Interviewer: The target is a DUF985 domain-containing protein, or possibly one domain of it: MKQTANAWINAFKMEKHPEGGYYKPVYKSGLDVRGRGGETRAAYTSIYFLLGRNDVSRFHKLTADEIWYYHAGAPLTVHMIDPKGRYETARLGLNLDQGEQPQLLVPAGIIFGATPDEGHPESDFALVSCMVAPGFEFSDFTLFDRKDLLAIYPQHEAIVRRLTRP

The starting design is a 66-residue minibinder: SREERVEREFRALEDALEGGDNLAVYLLIIRLYRESGGFSPEEAARLRRMSRDFQDYMYDSARRRR

Predicted complex (target, then binder):
Amino acid sequence: MKQTANAWINAFKMEKHPEGGYYKPVYKSGLDVRGRGGETRAAYTSIYFLLGRNDVSRFHKLTADEIWYYHAGAPLTVHMIDPKGRYETARLGLNLDQGEQPQLLVPAGIIFGATPDEGHPESDFALVSCMVAPGFEFSDFTLFDRKDLLAIYPQHEAIVRRLTRP
Amino acid sequence: SREERVEREFRALEDALEGGDNLAVYLLIIRLYRESGGFSPEEAARLRRMSRDFQDYMYDSARRRR
Repeated sequence: MKQTANAWINAFKMEKHPEGGYYKPVYKSGLDVRGRGGETRAAYTSIYFLLGRNDVSRFHKLTADEIWYYHAGAPLTVHMIDPKGRYETARLGLNLDQGEQPQLLVPAGIIFGATPDEGHPESDFALVSCMVAPGFEFSDFTLFDRKDLLAIYPQHEAIVRRLTRP
Repeated sequence: SREERVEREFRALEDALEGGDNLAVYLLIIRLYRESGGFSPEEAARLRRMSRDFQDYMYDSARRRR
């Protein structure tokens, strides 16, 4: 049976994410590790993340690694800007012949966001898991304003405008 | 004053927590961390405590009961 964005959102009781799309926190490790600053952290955290046809994940950054694991729906595109300002993309999905990959590492310090496959004929969503290690904390999270990113990366104006609030 | 503005933001966070408005809580924590470079040690500790408590709530640690 074909599933819709709303069916998944309702079944998992997903909530809106400030970066865009919907999420459901799932696992926070009971195992502690030391973070880069010597602080105690959960070894990992993991969420479900859903990006609907009309959603984007806005440009944000973490000071920890994040791995995306594709689960269902249409493919999606992860957009990345590295510390040198180089822009690259990766397509998450199962269609290997078309350059899609089922998982992706976004290293700590990379600015990243995501766009849906808006024209996909069969699915109005992409569902992934996102695992952060060491575990997510709000002190690590940056959500970017358009003005700030355009000041730094005017060469990437189109994608910056698409993945930031006006 | 700076202290008055910061206190208003903490009160908005407390109100959002009491109201169960998880999106508002998330956004307010992000905004407070953005401003935290100018926080007193007490303000920084308060933010750390509140954000970790909310994160624990988000990961459903209290709801793992059988």

Where do they meet?

Designer: The binder's second and third helices cover a largely hydrophobic patch formed by the target's Pro18, Tyr23, Pro25, Phe138 and Phe141. Charged target residues, including Glu15, Lys28, Glu137 and Asp145, line the rim. All structures and outcomes here are computed, with no experimental confirmation.

Interviewer: What does Y33H do in the binder's second helix?

Designer: Predicted binding is essentially unchanged, so the starting design remains the current lead. Histidine rests against the target's Phe138 and Ser139 as tyrosine does, suggesting that a smaller ring covers this spot adequately.

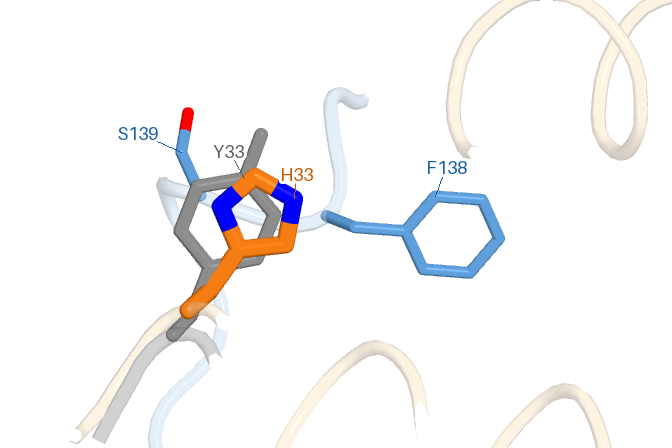
Y33H beside the target's Phe138 and Ser139, with the old side chain gray, the new one orange and target residues blue. The close-ups each come from a single predicted structure, whose polar contacts are dashed; the text goes by what most predictions agree on, which may be fewer bonds.

Interviewer: And L23F, R34A, S36Q and Y59F together?

Designer: There is no clear predicted gain or loss, and they are not kept. The new phenylalanines at 23 and 59 add contacts with the target's His17 and Ile47, respectively, while alanine gives up the salt bridge to its Asp145. Position 36 makes no lasting contact either way. These effects may cancel, or each may be small.

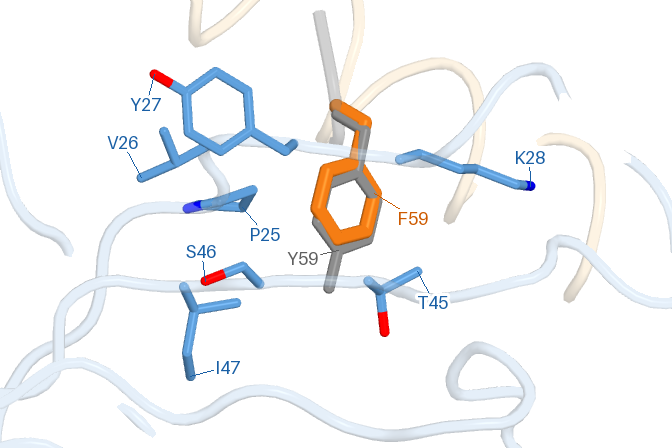
Y59F with the target's Pro25 through Lys28 and Thr45 through Ile47.

Interviewer: What about Y26F, in the second helix?

Designer: This variant is expected to be a stronger binder and becomes the current lead. The ring still meets the target's His17, Pro18, Tyr23 and Phe138, but loses its hydrogen bond to His17. Perhaps that bond does not repay the cost of burying a hydroxyl in mostly nonpolar surroundings.

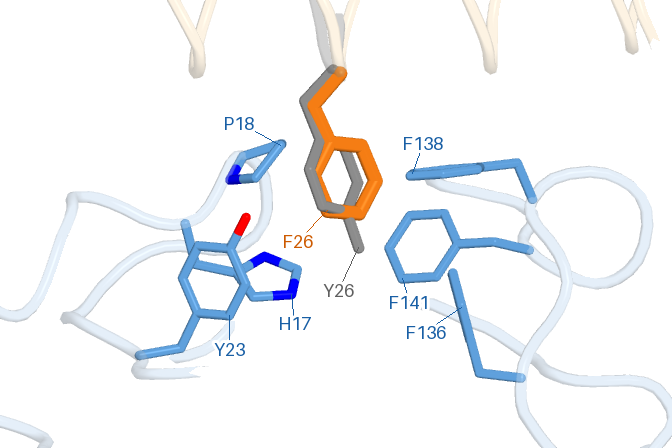
Y26F among the target's His17, Pro18, Tyr23, Phe136, Phe138 and Phe141.

Interviewer: How do L23S, F26L, R34N and R52K fare?

Designer: They are predicted to diminish binding. Serine trades packing against the target's Lys16 and Pro18 for a hydrogen bond to its Glu15, and asparagine loses salt bridges to its Asp145 and Asp148. Leu26 and Lys52 of the binder keep their predecessors' partners. Reduced hydrophobic coverage may matter, though no edit is isolated.

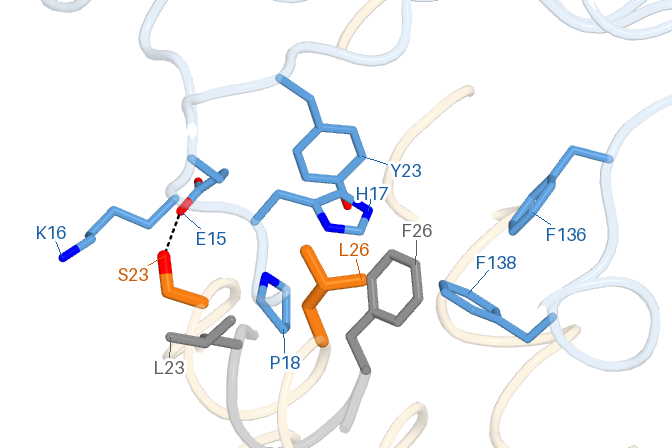
F26L and L23S near the target's Glu15 through Pro18, Tyr23 and Phe138.

Interviewer: What follows from I30V, S51V, F54M and D56N?

Designer: A large predicted loss. Valine at 30 no longer reaches the target's Leu143, and asparagine gives up the salt bridge to its Lys28. Positions 51 and 54 still touch the target's Phe138, but with different shapes. The fit around that ring may suffer, although the contacts do not explain so large a drop.

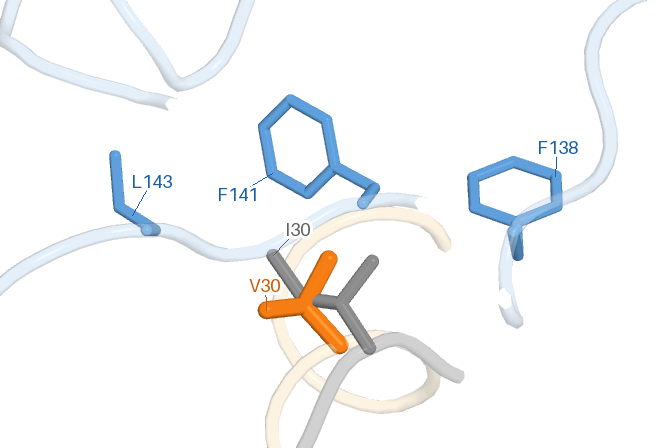
I30V beside the target's Phe138, Phe141 and Leu143.

Interviewer: Take R65E, in the binder's tail.

Designer: Binding is predicted to stay level, so the current lead stands. Arginine only grazes the target's Lys13 and Lys24, whereas glutamate forms a salt bridge with Lys24. An exposed pair on a flexible tail probably adds little, since water competes for both charges.

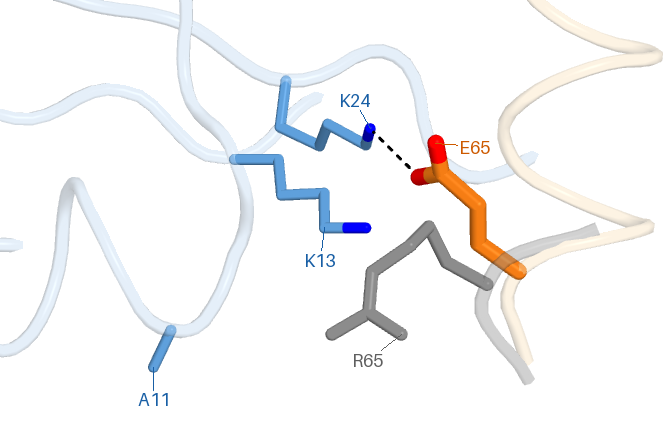
R65E near the target's Ala11, Lys13 and Lys24.

Interviewer: What happens with I30L, R52Y, F54Y and R65L?

Designer: The combination is predicted to destabilize the complex. Leucine at 30 loses the target's Leu143, and tyrosine at 52 replaces the salt bridge to its Glu137 with a hydrogen bond and packing. The binder's Tyr54 stays on the target's Phe138, while position 65 drifts out of contact. The lost charge pair or the altered packing could be responsible.

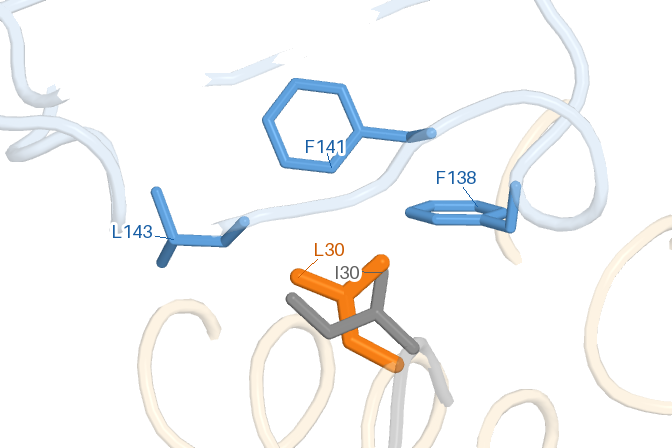
I30L beside the target's Phe138, Phe141 and Leu143.

Interviewer: And I30V, R34A, M58R and Y59F?

Designer: That variant is expected to be a weaker binder. Arginine at 58 gains a salt bridge to the target's Glu15, but brings charge against its nonpolar Pro25, which may be costly. Valine again loses the target's Leu143, alanine drops both aspartate salt bridges, and the ring at 59 keeps its contacts.

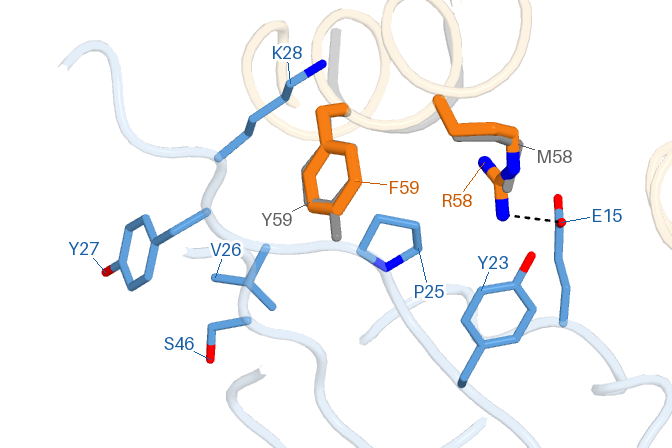
Y59F and M58R near the target's Glu15, Tyr23 and Pro25 through Lys28.

Interviewer: What of L23V, F54N, M58E and R65F?

Designer: The predicted loss is large. The variant cannot be placed reliably on the target, so its contacts are unknown. In the current lead, positions 23, 54 and 58 cover the target's Pro18, Phe138 and Pro25, respectively. Shrinking the first and making the others polar plausibly removes too much hydrophobic surface.

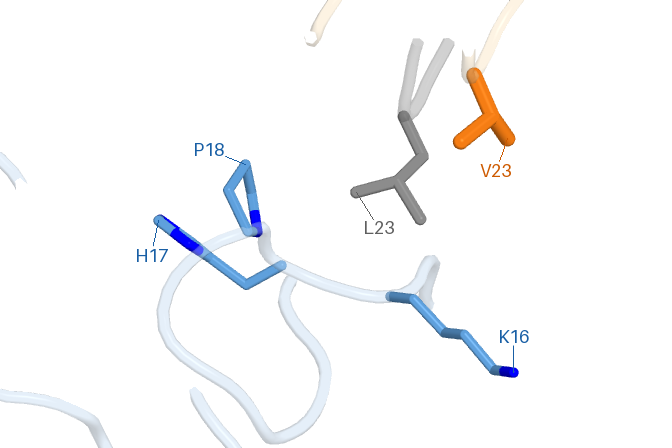
L23V, laid onto the earlier design's pose, beside the target's Lys16, His17 and Pro18.

Interviewer: How about L23Y, Q55N, D56S and Y59F?

Designer: Together they are predicted to boost binding, and all four join Y26F in the current lead. The binder's new Tyr23 spans the target's Lys16 and Pro18 and adds His17. Asparagine keeps the hydrogen bond to the target's Phe136 backbone, exchanging a bond to Lys28 for packing against Phe138. Serine replaces the Lys28 salt bridge with a hydrogen bond, and phenylalanine reaches the target's Ile47. A closer overall fit is plausible, but no single edit can take the credit.

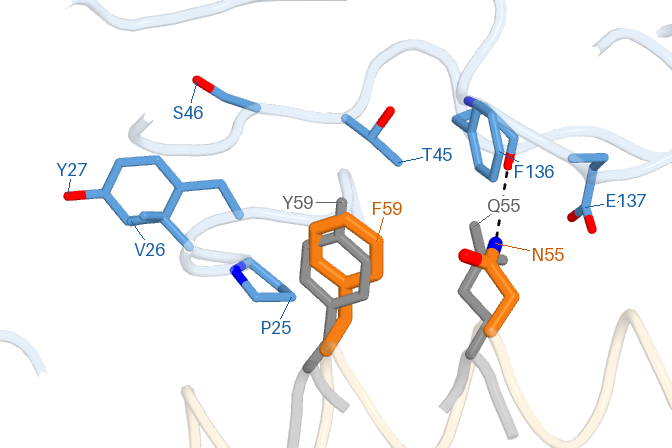
Y59F and Q55N near the target's Pro25 through Tyr27, Thr45, Phe136 and Glu137.

Interviewer: From there, what do F26Y, I30V, R34A and R65D do?

Designer: They are predicted to leave binding about the same and are set aside. Tyrosine regains the hydrogen bond to the target's His17, valine trades its Leu143 for Phe138, alanine loses its Asp145, and aspartate pairs with its Lys24. So the hydroxyl at 26 seems tolerable in this company, and neither the binder's Ile30 nor its Arg34 looks indispensable.

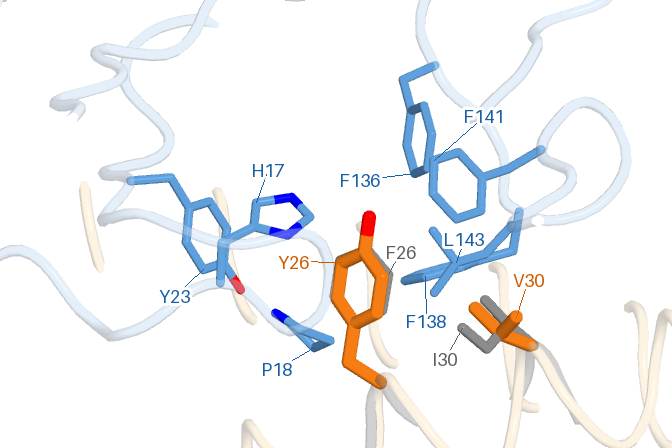
F26Y and I30V among the target's His17, Pro18, Tyr23, Phe138, Phe141 and Leu143.

Interviewer: What about F59I, in the third helix?

Designer: It is predicted to diminish binding. Phenylalanine lies across the target's Pro25, Val26, Tyr27, Lys28, Thr45 and Ile47, while isoleucine retains only Pro25 and Lys28. Hydrophobicity alone seems insufficient: this strand surface apparently needs the reach of a flat ring.

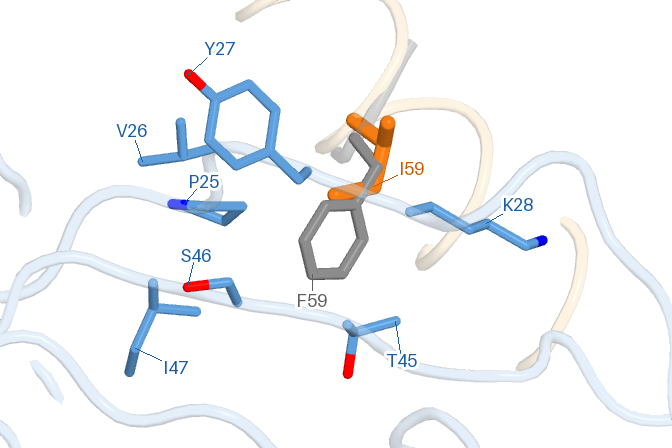
F59I against the target's Pro25 through Lys28 and Thr45 through Ile47.

Interviewer: And N22H, in the second helix?

Designer: The predicted effect is neutral, so asparagine stays. Histidine preserves the hydrogen bond to the target's Glu15 and adds some packing against it. Either donor appears to serve at this rim position.

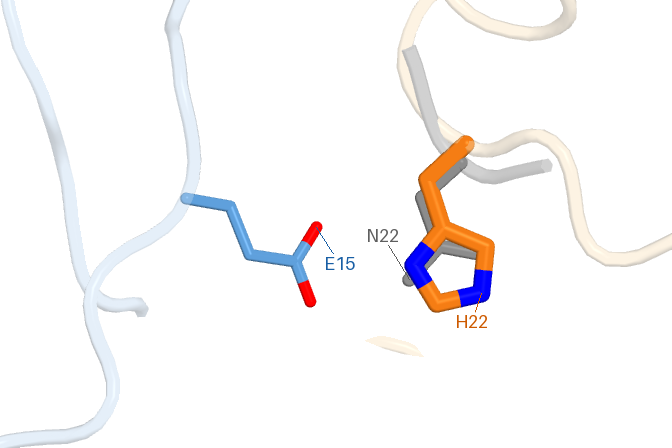
N22H beside the target's Glu15.

Interviewer: Where do Y23H, F26D, N55E and F59Y lead?

Designer: To a predicted loss. Aspartate hydrogen-bonds to the target's Tyr23, but puts charge in the hydrophobic patch and loses its His17 and Phe141. Glutamate approaches the target's similarly charged Glu137. Histidine gives up the target's His17 and Pro18, keeping Lys16, and tyrosine loses its Ile47. The two acids are plausible causes, though neither is isolated.

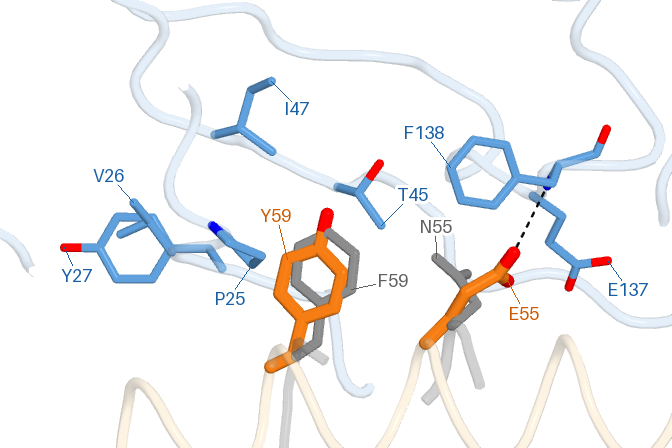
F59Y and N55E near the target's Pro25 through Tyr27, Ile47, Glu137 and Phe138.

Interviewer: What does A62G do in the third helix?

Designer: It is predicted neither to stabilize nor to destabilize the complex, and is not adopted. Both residues merely brush the target's Lys24 and Pro25, so the methyl group probably contributes little to the interface.

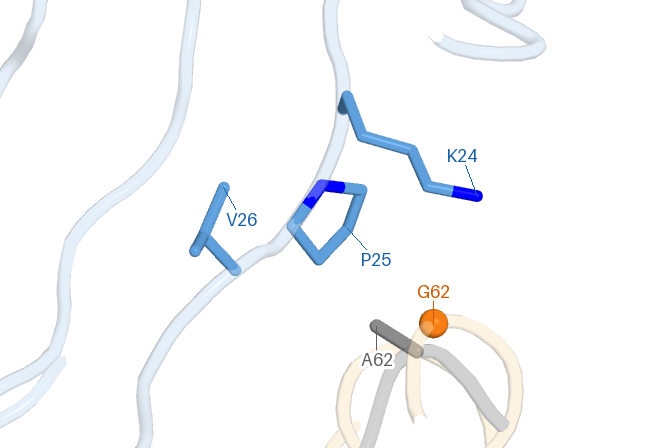
A62G near the target's Lys24, Pro25 and Val26.

Interviewer: And F59Y by itself?

Designer: Predicted binding holds steady, and phenylalanine stays. Tyrosine covers the same target strand surface except for Ile47. The ring therefore seems to matter more than the hydroxyl, and the earlier four-edit predicted gain probably owes more to positions 23, 55 or 56.

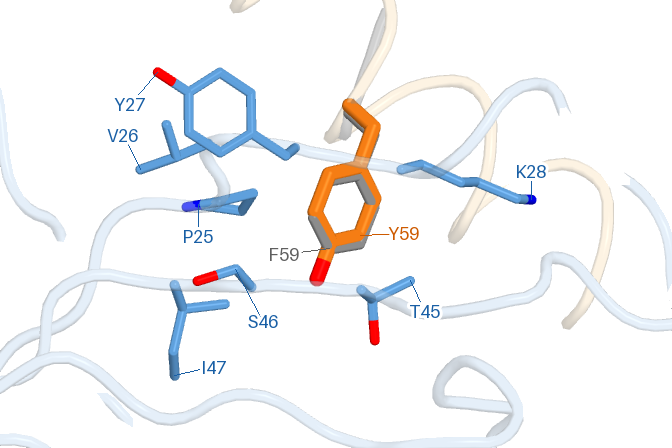
F59Y against the target's Pro25 through Lys28 and Thr45 through Ile47.

Interviewer: What comes of I29F, Y33Q, S56E and R65S?

Designer: A weaker binder is expected. Positions 29 and 33 still touch the target's Phe138, glutamate forms a salt bridge with its Lys28, and serine loses the tail's contact with its Lys13. The binder's Arg52 also loses a hydrogen bond to the target's Thr40 backbone and its packing against Glu137. Reshaping around Phe138 may shift the helices, but the contacts leave the cause unclear.

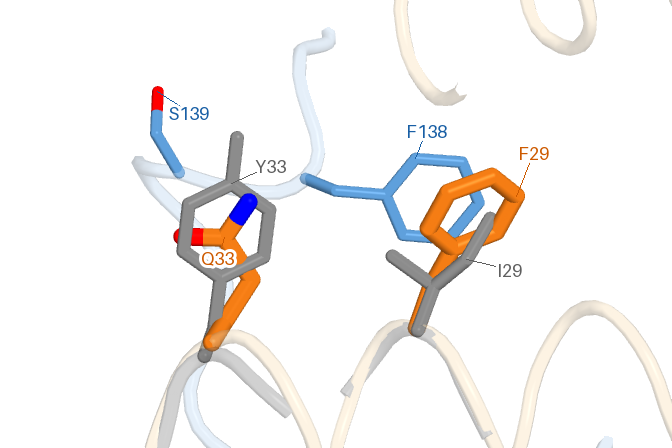
Y33Q and I29F beside the target's Phe138 and Ser139.

Interviewer: What about F26W?

Designer: No appreciable change in binding is predicted, so the current lead stands. Tryptophan keeps the target's His17, Pro18, Phe138 and Phe141, adds its Phe136 and hydrogen-bonds to its Tyr23. The pocket appears to accept a larger ring without rewarding it.

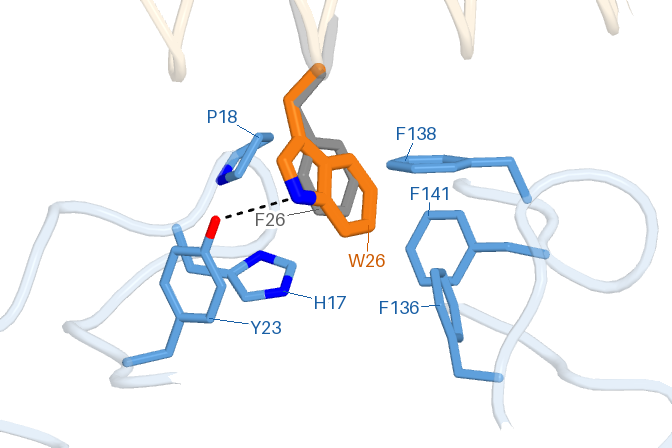
F26W among the target's His17, Pro18, Tyr23, Phe136, Phe138 and Phe141.

Interviewer: And N55F, in the third helix?

Designer: This edit is predicted to destabilize the complex. Phenylalanine touches the target's Lys28, Thr45, Phe136 and Phe138, but cannot make asparagine's hydrogen bond to the Phe136 backbone. The binder's Arg52 again loses its bond to the target's Thr40. Extra packing apparently fails to compensate for those polar contacts.

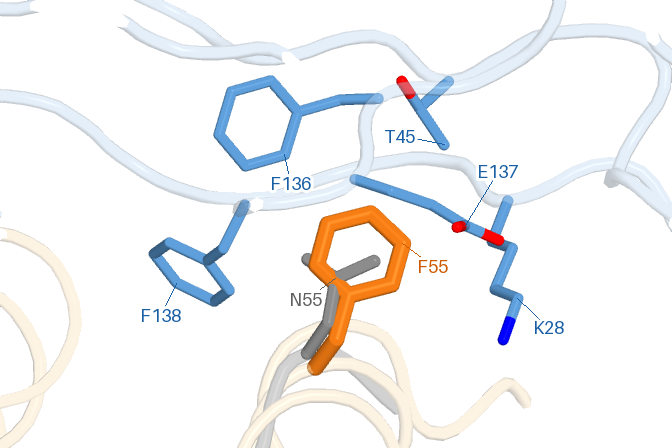
N55F among the target's Lys28, Thr45 and Phe136 through Phe138.

Interviewer: Which design is best overall?

Designer: The one carrying L23Y, Y26F, Q55N, D56S and Y59F, a large predicted gain over the start, with a confidently modelled interface: SREERVEREFRALEDALEGGDNYAVFLLIIRLYRESGGFSPEEAARLRRMSRDFNSYMFDSARRRR

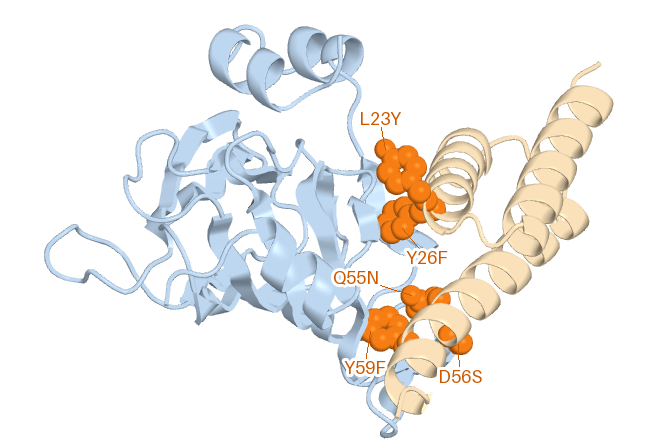
The final complex, with the target pale blue, the binder pale orange and side chains that differ from the start as orange spheres.

Interviewer: So what does this target want from a binder?

Designer: The predictions favor aromatic rings at binder positions 26 and 59. At 26, between the target's Pro18 and Phe138, phenylalanine has the best support, with tryptophan comparable. At 59, phenylalanine or tyrosine covers the target's strands. Position 55 suits an amide that bonds to the target's Phe136 backbone.

With less certainty, because the edits come in groups, they favor a large side chain at 23 over the target's Pro18, serine at 56 beside its Lys28, and a positive charge at 52 facing its Glu137. Positions 29, 30, 54 and 58 appear best kept hydrophobic, covering the target's Phe138, Phe141 and Pro25. Positions 22, 62 and 65 tolerate the single edits tried.

The predictions disfavor losing the ring at 59 or placing one at 55, and variants with charge at 26, 55 or 58 fare poorly. None of the added salt bridges comes with a predicted gain, so covering the hydrophobic patch while preserving the backbone hydrogen bond looks more useful.